A tyrosine on a helix, with an isoleucine and a phenylalanine on a neighbouring strand: that is our landmark on today's target, D,D-heptose 1,7-bisphosphate phosphatase from Bacillota. Nothing here has been assayed; every structure and every effect on binding is a model's prediction.

Here is the target: MKVAFLDRDGTINLDYPDEKWKLIREPKMLEGSIEGMKFLLSKGYQIIILTNQYIIGDGIISIEQYYEFTNKLLECLKSNEIEILDIFFCPHSKSKNCDCCKPKTGMMKKVLEKYPEINLEKSFFCGDSESDMQFAKNCNLKFYGINIGENSISNLSDLKIIL

And here is our starting nanobody: QVQLVESGGGLVQPGGRLRLSCAASGFFQGHRLVQWYRQSPGTERELVAAIEIWWGIIDYGDSVKGRFTISRDNAKTTVYLEMNSLKPEDTATYYCSAETFLGQYWGRGTQVTVSS

Computed backbone of the complex, before any changes:
């Protein structure tokens, strides 16, 4: 099984400064996200979202707000015929020094425990931050950066040119 | 298929205590938000308590803080609501729900009646 691992905020949907998140109840999709995710599915990739959600641990949003946003994202994806395989998130504040917050690899360990059939050599990570790039390096994954790193892309639809 | 079964409701005097259980059947791996809601006739459902099963993140409604405790078993298949210092206003049908990334599921509810 080959997987497109995607960051959420700044990769799939619009990101915001931390304090603004308390006002956000639904995703605003980035240009090219729907097209790019459809393309990935058409090429036989499964999609797994891996996201740092330290604003939960920081008390900026509740766990209920996180699930509300996530379910609206999934509704939007489903209405565009996109079904993802799974979502993994880290809710801890950065001060907790947990093992799961990217660039640490604890979320990938949980992914591989649940899906031991994943072929990492045929898989990749796409994200928009330094922590995403370092996470991919720590996991020995190919990395495609949204406006970051070498051979960067502008949005997910640019994967059609590369893959 | 995931099924949720509530148990532990009943009739109790003011100041009493009850323990509700929400047992899940079927395949339950990964993240989910398990919530207890309550509803009296003619009212909207009110969130009582919530636990994110994987991380153990807990939240309570303001009316039950300090009196109710939500917890889970080690297998993460059963969620408990320990209700202490029960008041007549706690009288309601209590519903368990599970919100997953595949969908939302509800139990049938269990009645809690607090009266002298």
């Amino acid at each position: 099984m080959k997987v497109a691992f995607l960051d959420r905020d700044g990769t799939i949907n619009l990101d915001y400064p931390d304090e603004k998140w308390k006002l956000i109840r639904e995703p605003k999709m980035l240009e090219g996200s729907i097209e790019g995710m459809k393309f990935l599915l058409s090429k036989g990739y499964q999609i797994i979202i891996l996201t740092n959600q330290y604003i939960i641990g920081d008390g900026i949003i509740s766990i209920e707000q996180y699930y509300e946003f996530t379910n609206k994202l999934l509704e939007c994806l489903k209405s565009n015929e996109i079904e993802i395989l799974d979502i993994f998130f880290c809710p801890h504040s950065k001060s907790k020094n947990c093992d799961c917050c990217k660039p640490k690899t604890g979320m990938m360990k949980k992914v591989l425990e649940k899906y031991p059939e994943i072929n990492l050599e045929k898989s990749f990570f796409c994200g928009d931050s330094e922590s995403d790039m370092q996470f991919a390096k720590n996991c020995n994954l190919k990395f495609y950066g949204i406006n970051i790193g070498e051979n960067s892309i502008s949005n997910l639809s640019d994967l059609k040119i590369i893959l | 298929q995931v099924q949720l079964v509530e148990s532990g409701g009943g009739l109790v005097q003011p100041g009493g205590r009850l323990r509700l259980s929400c047992a899940a059947s079927g395949f339950f791996q990964g993240h989910r938000l398990v919530q207890w809601y309550r509803q009296s006739p003619g009212t909207e459902r009110e969130l009582v308590a919530a636990i994110e099963i994987w991380w153990g993140i807990i939240d309570y409604g303001d009316s039950v803080k300090g009196r109710f405790t939500i917890s889970r078993d080690n297998a993460k298949t059963t969620v408990y609501l320990e209700m202490n210092s029960l008041k007549p206003e706690d009288t309601a049908t209590y519903y368990c729900s599970a919100e997953t990334f595949l969908g939302q599921y509800w139990g049938r509810g269990t009645q809690v009646t607090v009266s002298s």

Numbering runs sequentially along each chain, with no antibody scheme. At the outset, the binder's Arg32, Leu33, Glu52, Glu99 and Phe101 surround that landmark, target Tyr67. Each step mutates the best binder so far, the incumbent, and the residues a binder position touches are always the target's.

We begin with glutamate 52 to histidine and phenylalanine 101 to histidine. In CDR2, Glu52 hydrogen-bonds to Tyr67 and touches Ile63 and Phe89; in CDR3, Phe101 lies against Tyr67, Thr70, Leu74 and Ile87. Predicted target engagement is sharply reduced. The variant cannot be placed reliably, so contacts offer no explanation.

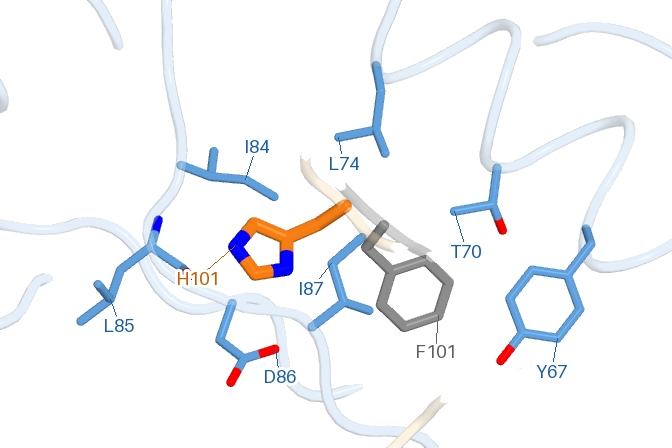
Phenylalanine 101 to histidine near target Tyr67, Leu74 and Ile87, with the old side chain gray, the new orange and the target's residues blue. Each close-up shows one of several predicted models, with close polar atoms joined by dashes; the text follows the consensus of the predictions, so the two can differ.

Next come glutamate 99 to leucine and phenylalanine 101 to aspartate. Glu99, also in CDR3, touches Tyr67 and hydrogen-bonds to Asn71, while Phe101 covers its largely nonpolar patch. With these mutations, the modelled interaction is badly undermined. Leu99 keeps both neighbours without the hydrogen bond, and Asp101 only grazes Leu74. A short, charged group probably suits that patch poorly, though either mutation could contribute.

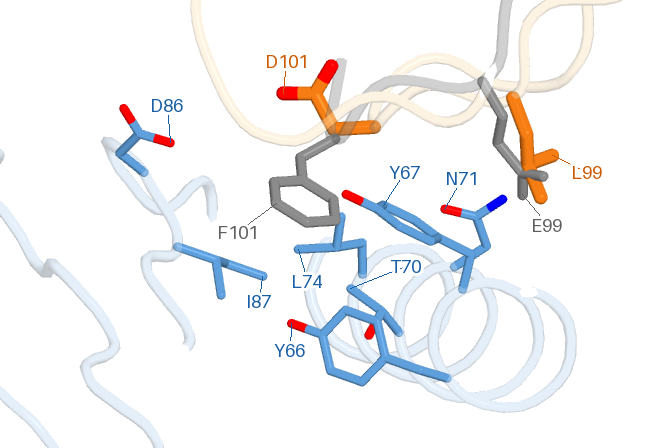
Phenylalanine 101 to aspartate and glutamate 99 to leucine, near target Tyr67, Asn71 and Leu74.

Now take histidine 31 to glutamine, in CDR1, with glutamate 99 to phenylalanine. His31 rests on Phe89, and Glu99 on Tyr67 and Asn71. The pair is predicted to make little difference to binding, so the incumbent stays. Gln31 has no lasting contact, and Phe99 meets Tyr67 and Asn71. The binder's Arg32 gains a salt bridge to Asp86 while its Phe101 leaves Tyr67 and Thr70, so gains and losses may cancel.

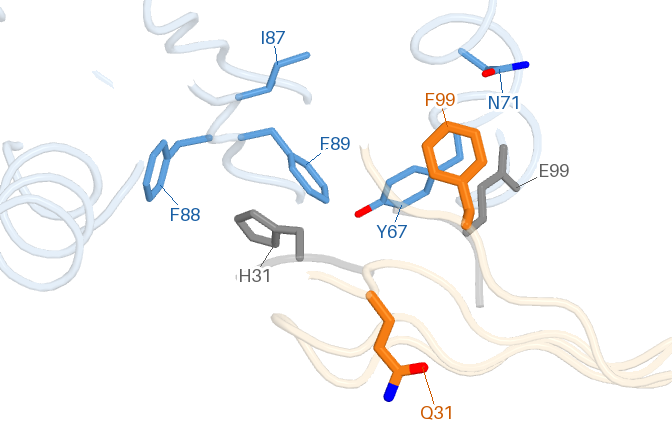
Glutamate 99 to phenylalanine and histidine 31 to glutamine, near target Tyr67, Asn71 and Phe89.

Consider glutamine 29 to tyrosine with isoleucine 57 to tryptophan. Gln29 in CDR1 has no regular partner; Ile57 in CDR2 sits against Ile63 and Pro91. What this produces is much weaker predicted binding. No dependable pose emerges, so crowding by the tryptophan is only a guess.

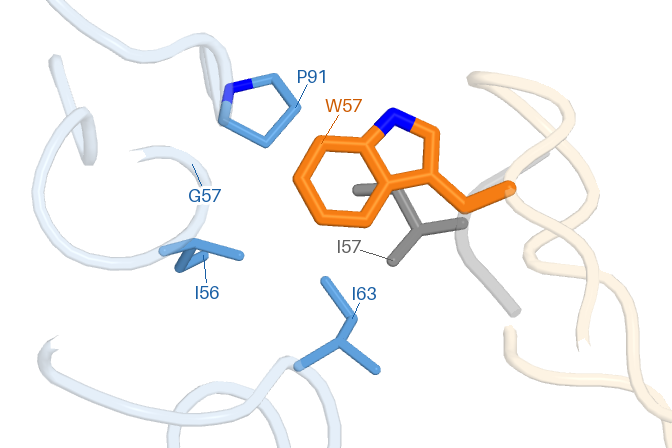
Isoleucine 57 to tryptophan, near target Ile63 and Pro91.

The next step pairs arginine 32 to serine with aspartate 59 to tyrosine. Arg32 makes a backbone hydrogen bond to Tyr67, and Asp59 in CDR2 touches the similarly charged Glu64. Computed engagement is reduced relative to the incumbent. Ser32 keeps the bond, and both Tyr59 and the binder's Leu47 meet Glu64. Removing a repulsion ought to help, so the contacts don't explain this one.

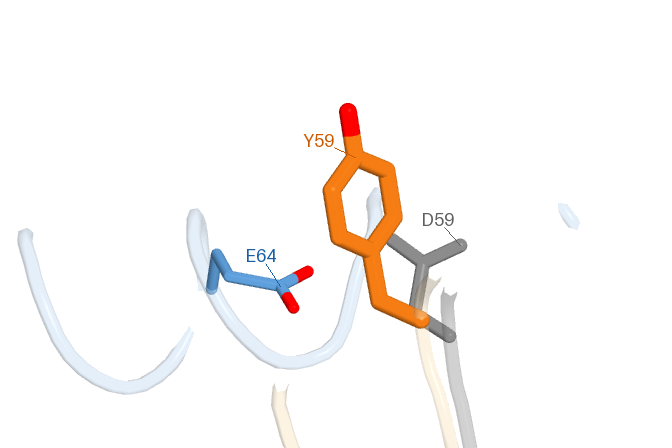
Aspartate 59 to tyrosine, beside target Glu64.

In CDR3, we try glutamate 99 to phenylalanine with glutamine 104 to arginine. Glu99 touches Tyr67 and Asn71; Gln104 holds nothing steadily. With this pair, the predicted interaction is reinforced, and both mutations carry forward. Phe99 spreads across Glu64, Tyr67, Glu68 and Asn71, and Arg104 forms a salt bridge with Glu64. The binder also gains hydrogen bonds from Gln35 to Glu64, and from its backbone at 101 and 102 to Asn71. Dropping a negative charge and adding a positive one plausibly suits this acidic helix, although neither mutation is tested alone.

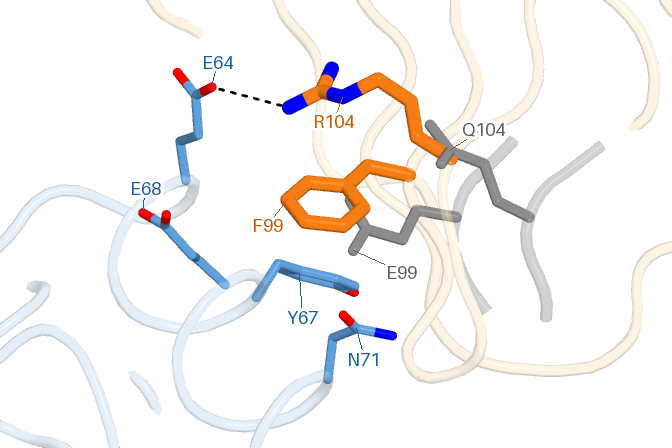
Glutamate 99 to phenylalanine and glutamine 104 to arginine, near target Glu64, Tyr67, Glu68 and Asn71.

On that new incumbent come glutamate 52 to histidine and tryptophan 55 to phenylalanine. Glu52 contacts Ile63 and Tyr67. Trp55 covers Phe89, Pro91, His92 and Cys100, and hydrogen-bonds to the Phe89 backbone. The pair is expected to impair binding severely. His52 preserves its contacts, but Phe55 loses Cys100 and the hydrogen bond. The smaller ring has no NH to donate, which may be part of the cost.

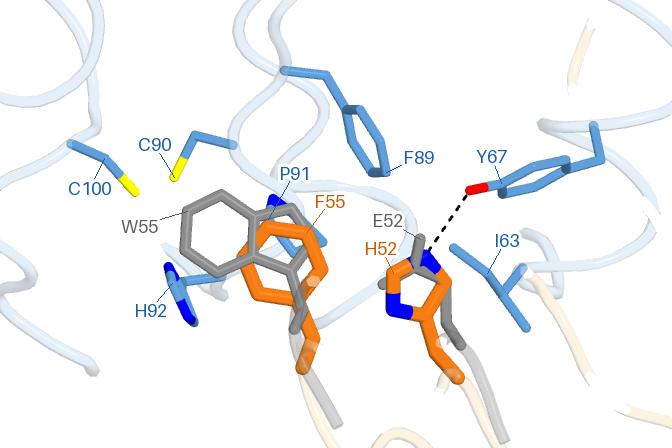
Tryptophan 55 to phenylalanine and glutamate 52 to histidine, near target Tyr67, Phe89 and Cys100.

What about leucine 33 to valine with phenylalanine 101 to glycine? Leu33 in CDR1 touches Ile63, Glu64 and Tyr67; Phe101 now nestles among Tyr66, Tyr67, Thr70, Ile87 and Phe89. What we get is far weaker modelled binding. There is no trustworthy pose, but trimming two nonpolar side chains presumably removes too much packing.

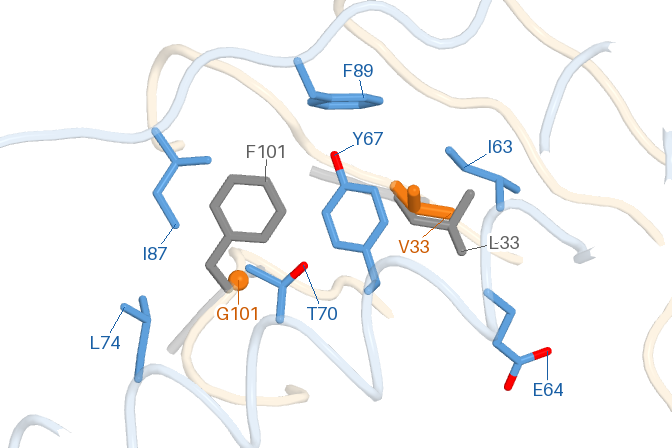
Phenylalanine 101 to glycine and leucine 33 to valine, laid onto the earlier pose near target Ile63, Tyr67 and Ile87.

Now we see glutamate 52 to histidine alone, at the position touching Ile63 and hydrogen-bonding to Tyr67. Predicted engagement falls below the incumbent's. His52 keeps all that and adds Phe89, so contacts don't account for the loss. The drop was larger with Phe55 alongside, which suggests that Trp55 matters in its own right.

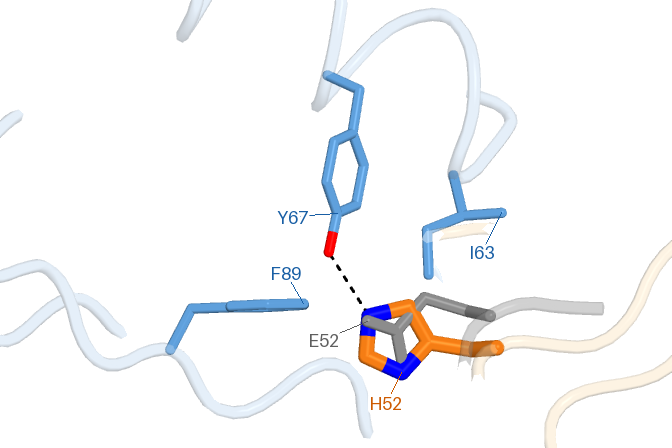
Glutamate 52 to histidine, near target Ile63, Tyr67 and Phe89.

Glycine 103 to proline alters a CDR3 residue that just brushes Asn71. Due to this mutation, the computed interaction is undermined. Pro103 makes no stable contact, and CDR1 rearranges: His31 leaves Phe89, Leu33 leaves Glu64, and Arg32 gains a salt bridge to Asp86. Proline's rigid backbone may alter how the binder sits.

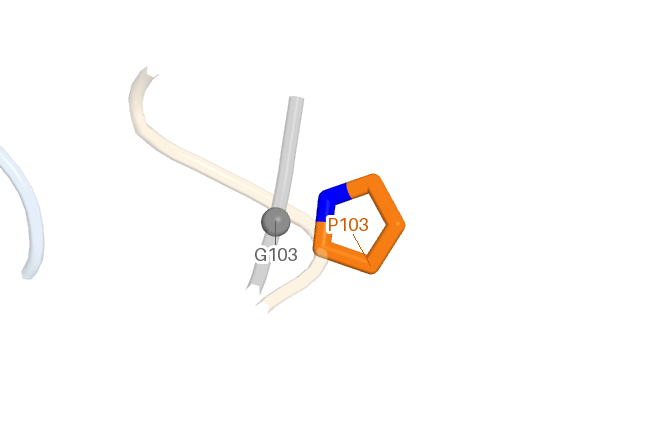
Glycine 103 to proline, with the old binder laid onto the new pose.

Then comes phenylalanine 101 to histidine by itself, replacing the ring among Tyr66, Tyr67, Thr70, Ile87 and Phe89. This is predicted to impair binding. His101 touches only Leu74 and Ile87, and the backbone bonds from binder positions 101 and 102 to Asn71 disappear. In this version of the loop, histidine apparently fails to settle where phenylalanine did.

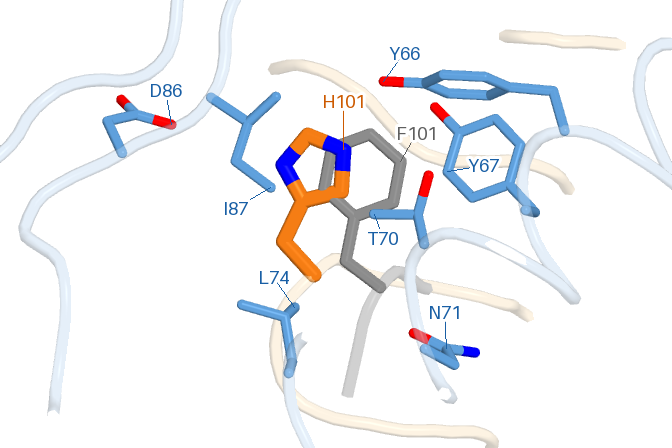
Phenylalanine 101 to histidine, near target Asn71, Leu74 and Ile87.

Next door is leucine 102 to tryptophan. Leu102 offers only its backbone hydrogen bond to Asn71. What the mutation produces is tighter predicted binding, and it joins the incumbent. That bond is no longer seen, but Trp102 leans on Leu74, probably covering nonpolar surface that leucine left open.

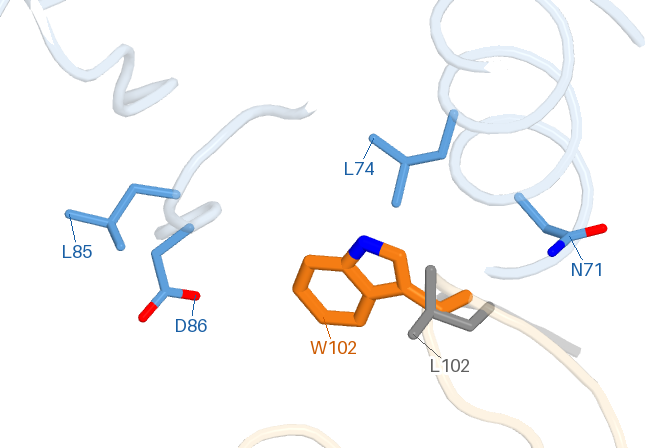
Leucine 102 to tryptophan, near target Asn71, Leu74 and Asp86.

We follow with phenylalanine 101 to tryptophan, where Phe101 still touches Tyr66, Tyr67, Thr70, Ile87 and Phe89. Modelled engagement is reduced against the new incumbent. Trp101 adds Leu74 but loses the backbone bond to Asn71, and the binder's Arg104 loses its salt bridge. The bigger ring may displace the loop.

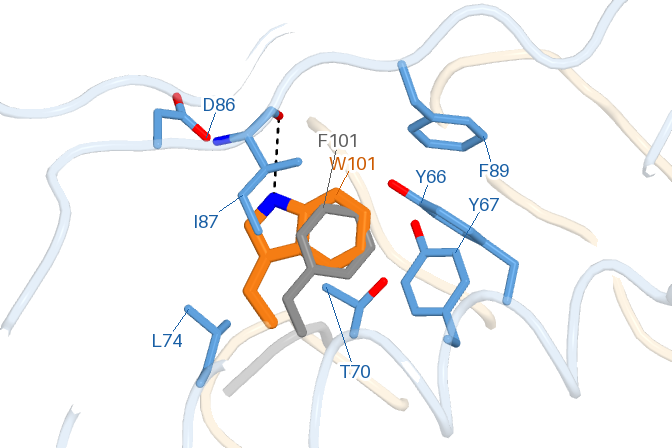
Phenylalanine 101 to tryptophan, near target Tyr66, Tyr67 and Leu74.

Now take phenylalanine 28 to threonine with phenylalanine 101 to histidine. Phe28 in CDR1 has no consistent contact; Phe101 occupies its pocket between helix and strand. With these mutations, the predicted interaction is reinforced, and both are kept. Thr28 merely skims Lys114. His101 retains phenylalanine's contacts and adds a hydrogen bond to Tyr66, while the binder's Trp102 gains Asp86 and a backbone bond to Asn71. Histidine was unfavourable earlier, so context seems to matter: perhaps Trp102 helps seat it, though we cannot separate out Thr28's contribution.

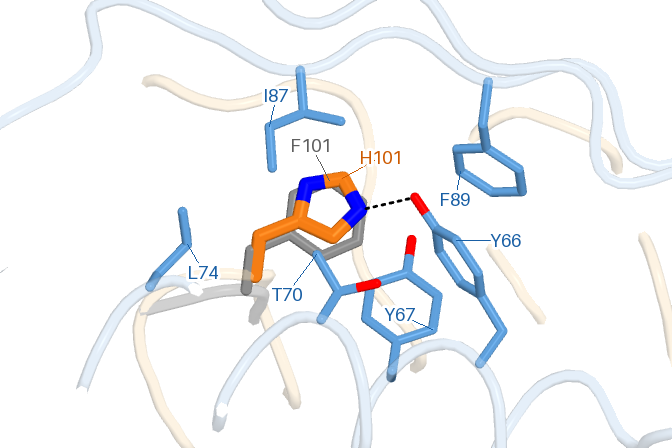
Phenylalanine 101 to histidine, near target Tyr66, Tyr67, Ile87 and Phe89.

On this background we revisit glutamate 52 to histidine with tryptophan 55 to phenylalanine. Glu52 still meets Ile63 and Tyr67, and Trp55 spans Phe89, Pro91, His92 and Cys100. The pair is expected to impair binding. His52 adds Phe89 and some CDR3 contacts shuffle, but Phe55 again gives up Cys100 and the backbone hydrogen bond, a likely part of the loss.

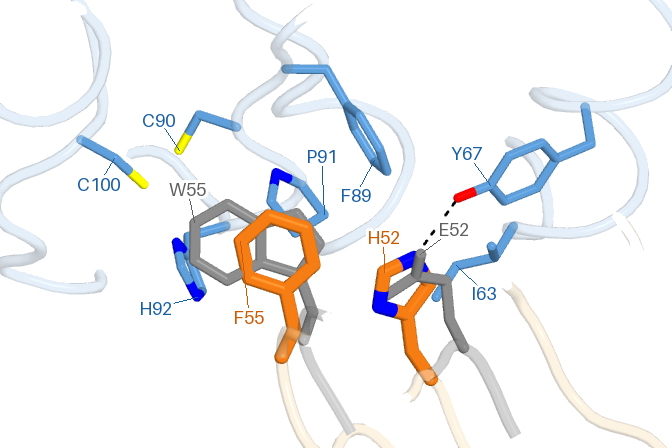
Tryptophan 55 to phenylalanine and glutamate 52 to histidine, near target Tyr67, Phe89, Pro91 and His92.

Back in CDR1, we have glutamine 29 to threonine and histidine 31 to glutamine. Gln29 now grazes Lys114, and His31 rests on Phe89. What results is essentially unaltered predicted binding, and the incumbent stays. Both replacements keep those contacts, which may be why; Gln31 also hydrogen-bonds to the Ile87 backbone, without evident benefit.

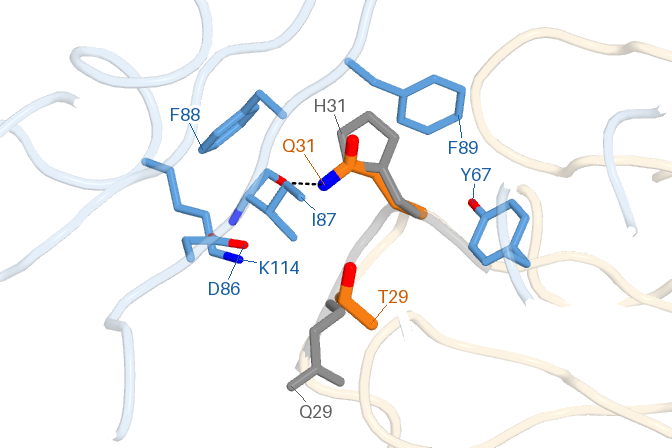
Histidine 31 to glutamine and glutamine 29 to threonine, near target Ile87, Phe89 and Lys114.

So the best design carries Thr28, Phe99, His101, Trp102 and Arg104. It is predicted to bind far better than the start, with a confidently modelled interface.

Here is its sequence: QVQLVESGGGLVQPGGRLRLSCAASGFTQGHRLVQWYRQSPGTERELVAAIEIWWGIIDYGDSVKGRFTISRDNAKTTVYLEMNSLKPEDTATYYCSAFTHWGRYWGRGTQVTVSS

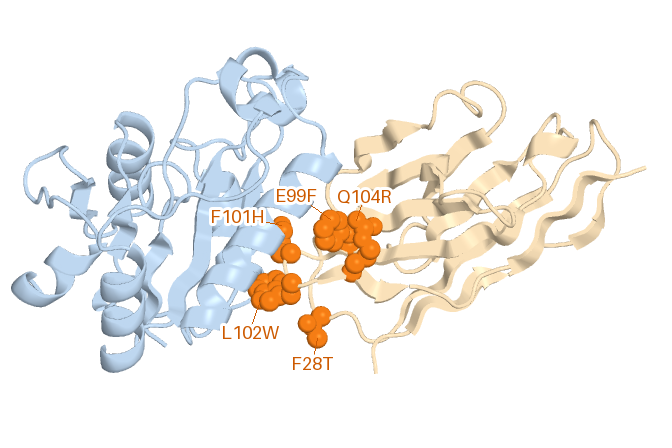
The final complex, target pale blue and binder pale orange, with side chains that differ from the start as orange spheres.

What, then, does this target want? Along the acidic helix, the predictions favor an aromatic ring at binder position 99 together with arginine at 104, while the binder's Gln35 and Tyr37 hydrogen-bond to target Glu64. At 101 they favor a medium-sized ring: phenylalanine, or histidine in the company of Trp102 and Thr28. At 102 they favor a large aromatic reaching target Leu74, and in CDR2, glutamate at 52 against target Tyr67 and tryptophan at 55 bonded to the target's Phe89 backbone.

They disfavor histidine at 52, tryptophan at 101 and proline at 103. On the less certain evidence of paired mutations, they also argue for keeping the binder's nonpolar Leu33 and Ile57, and against aspartate or glycine at 101.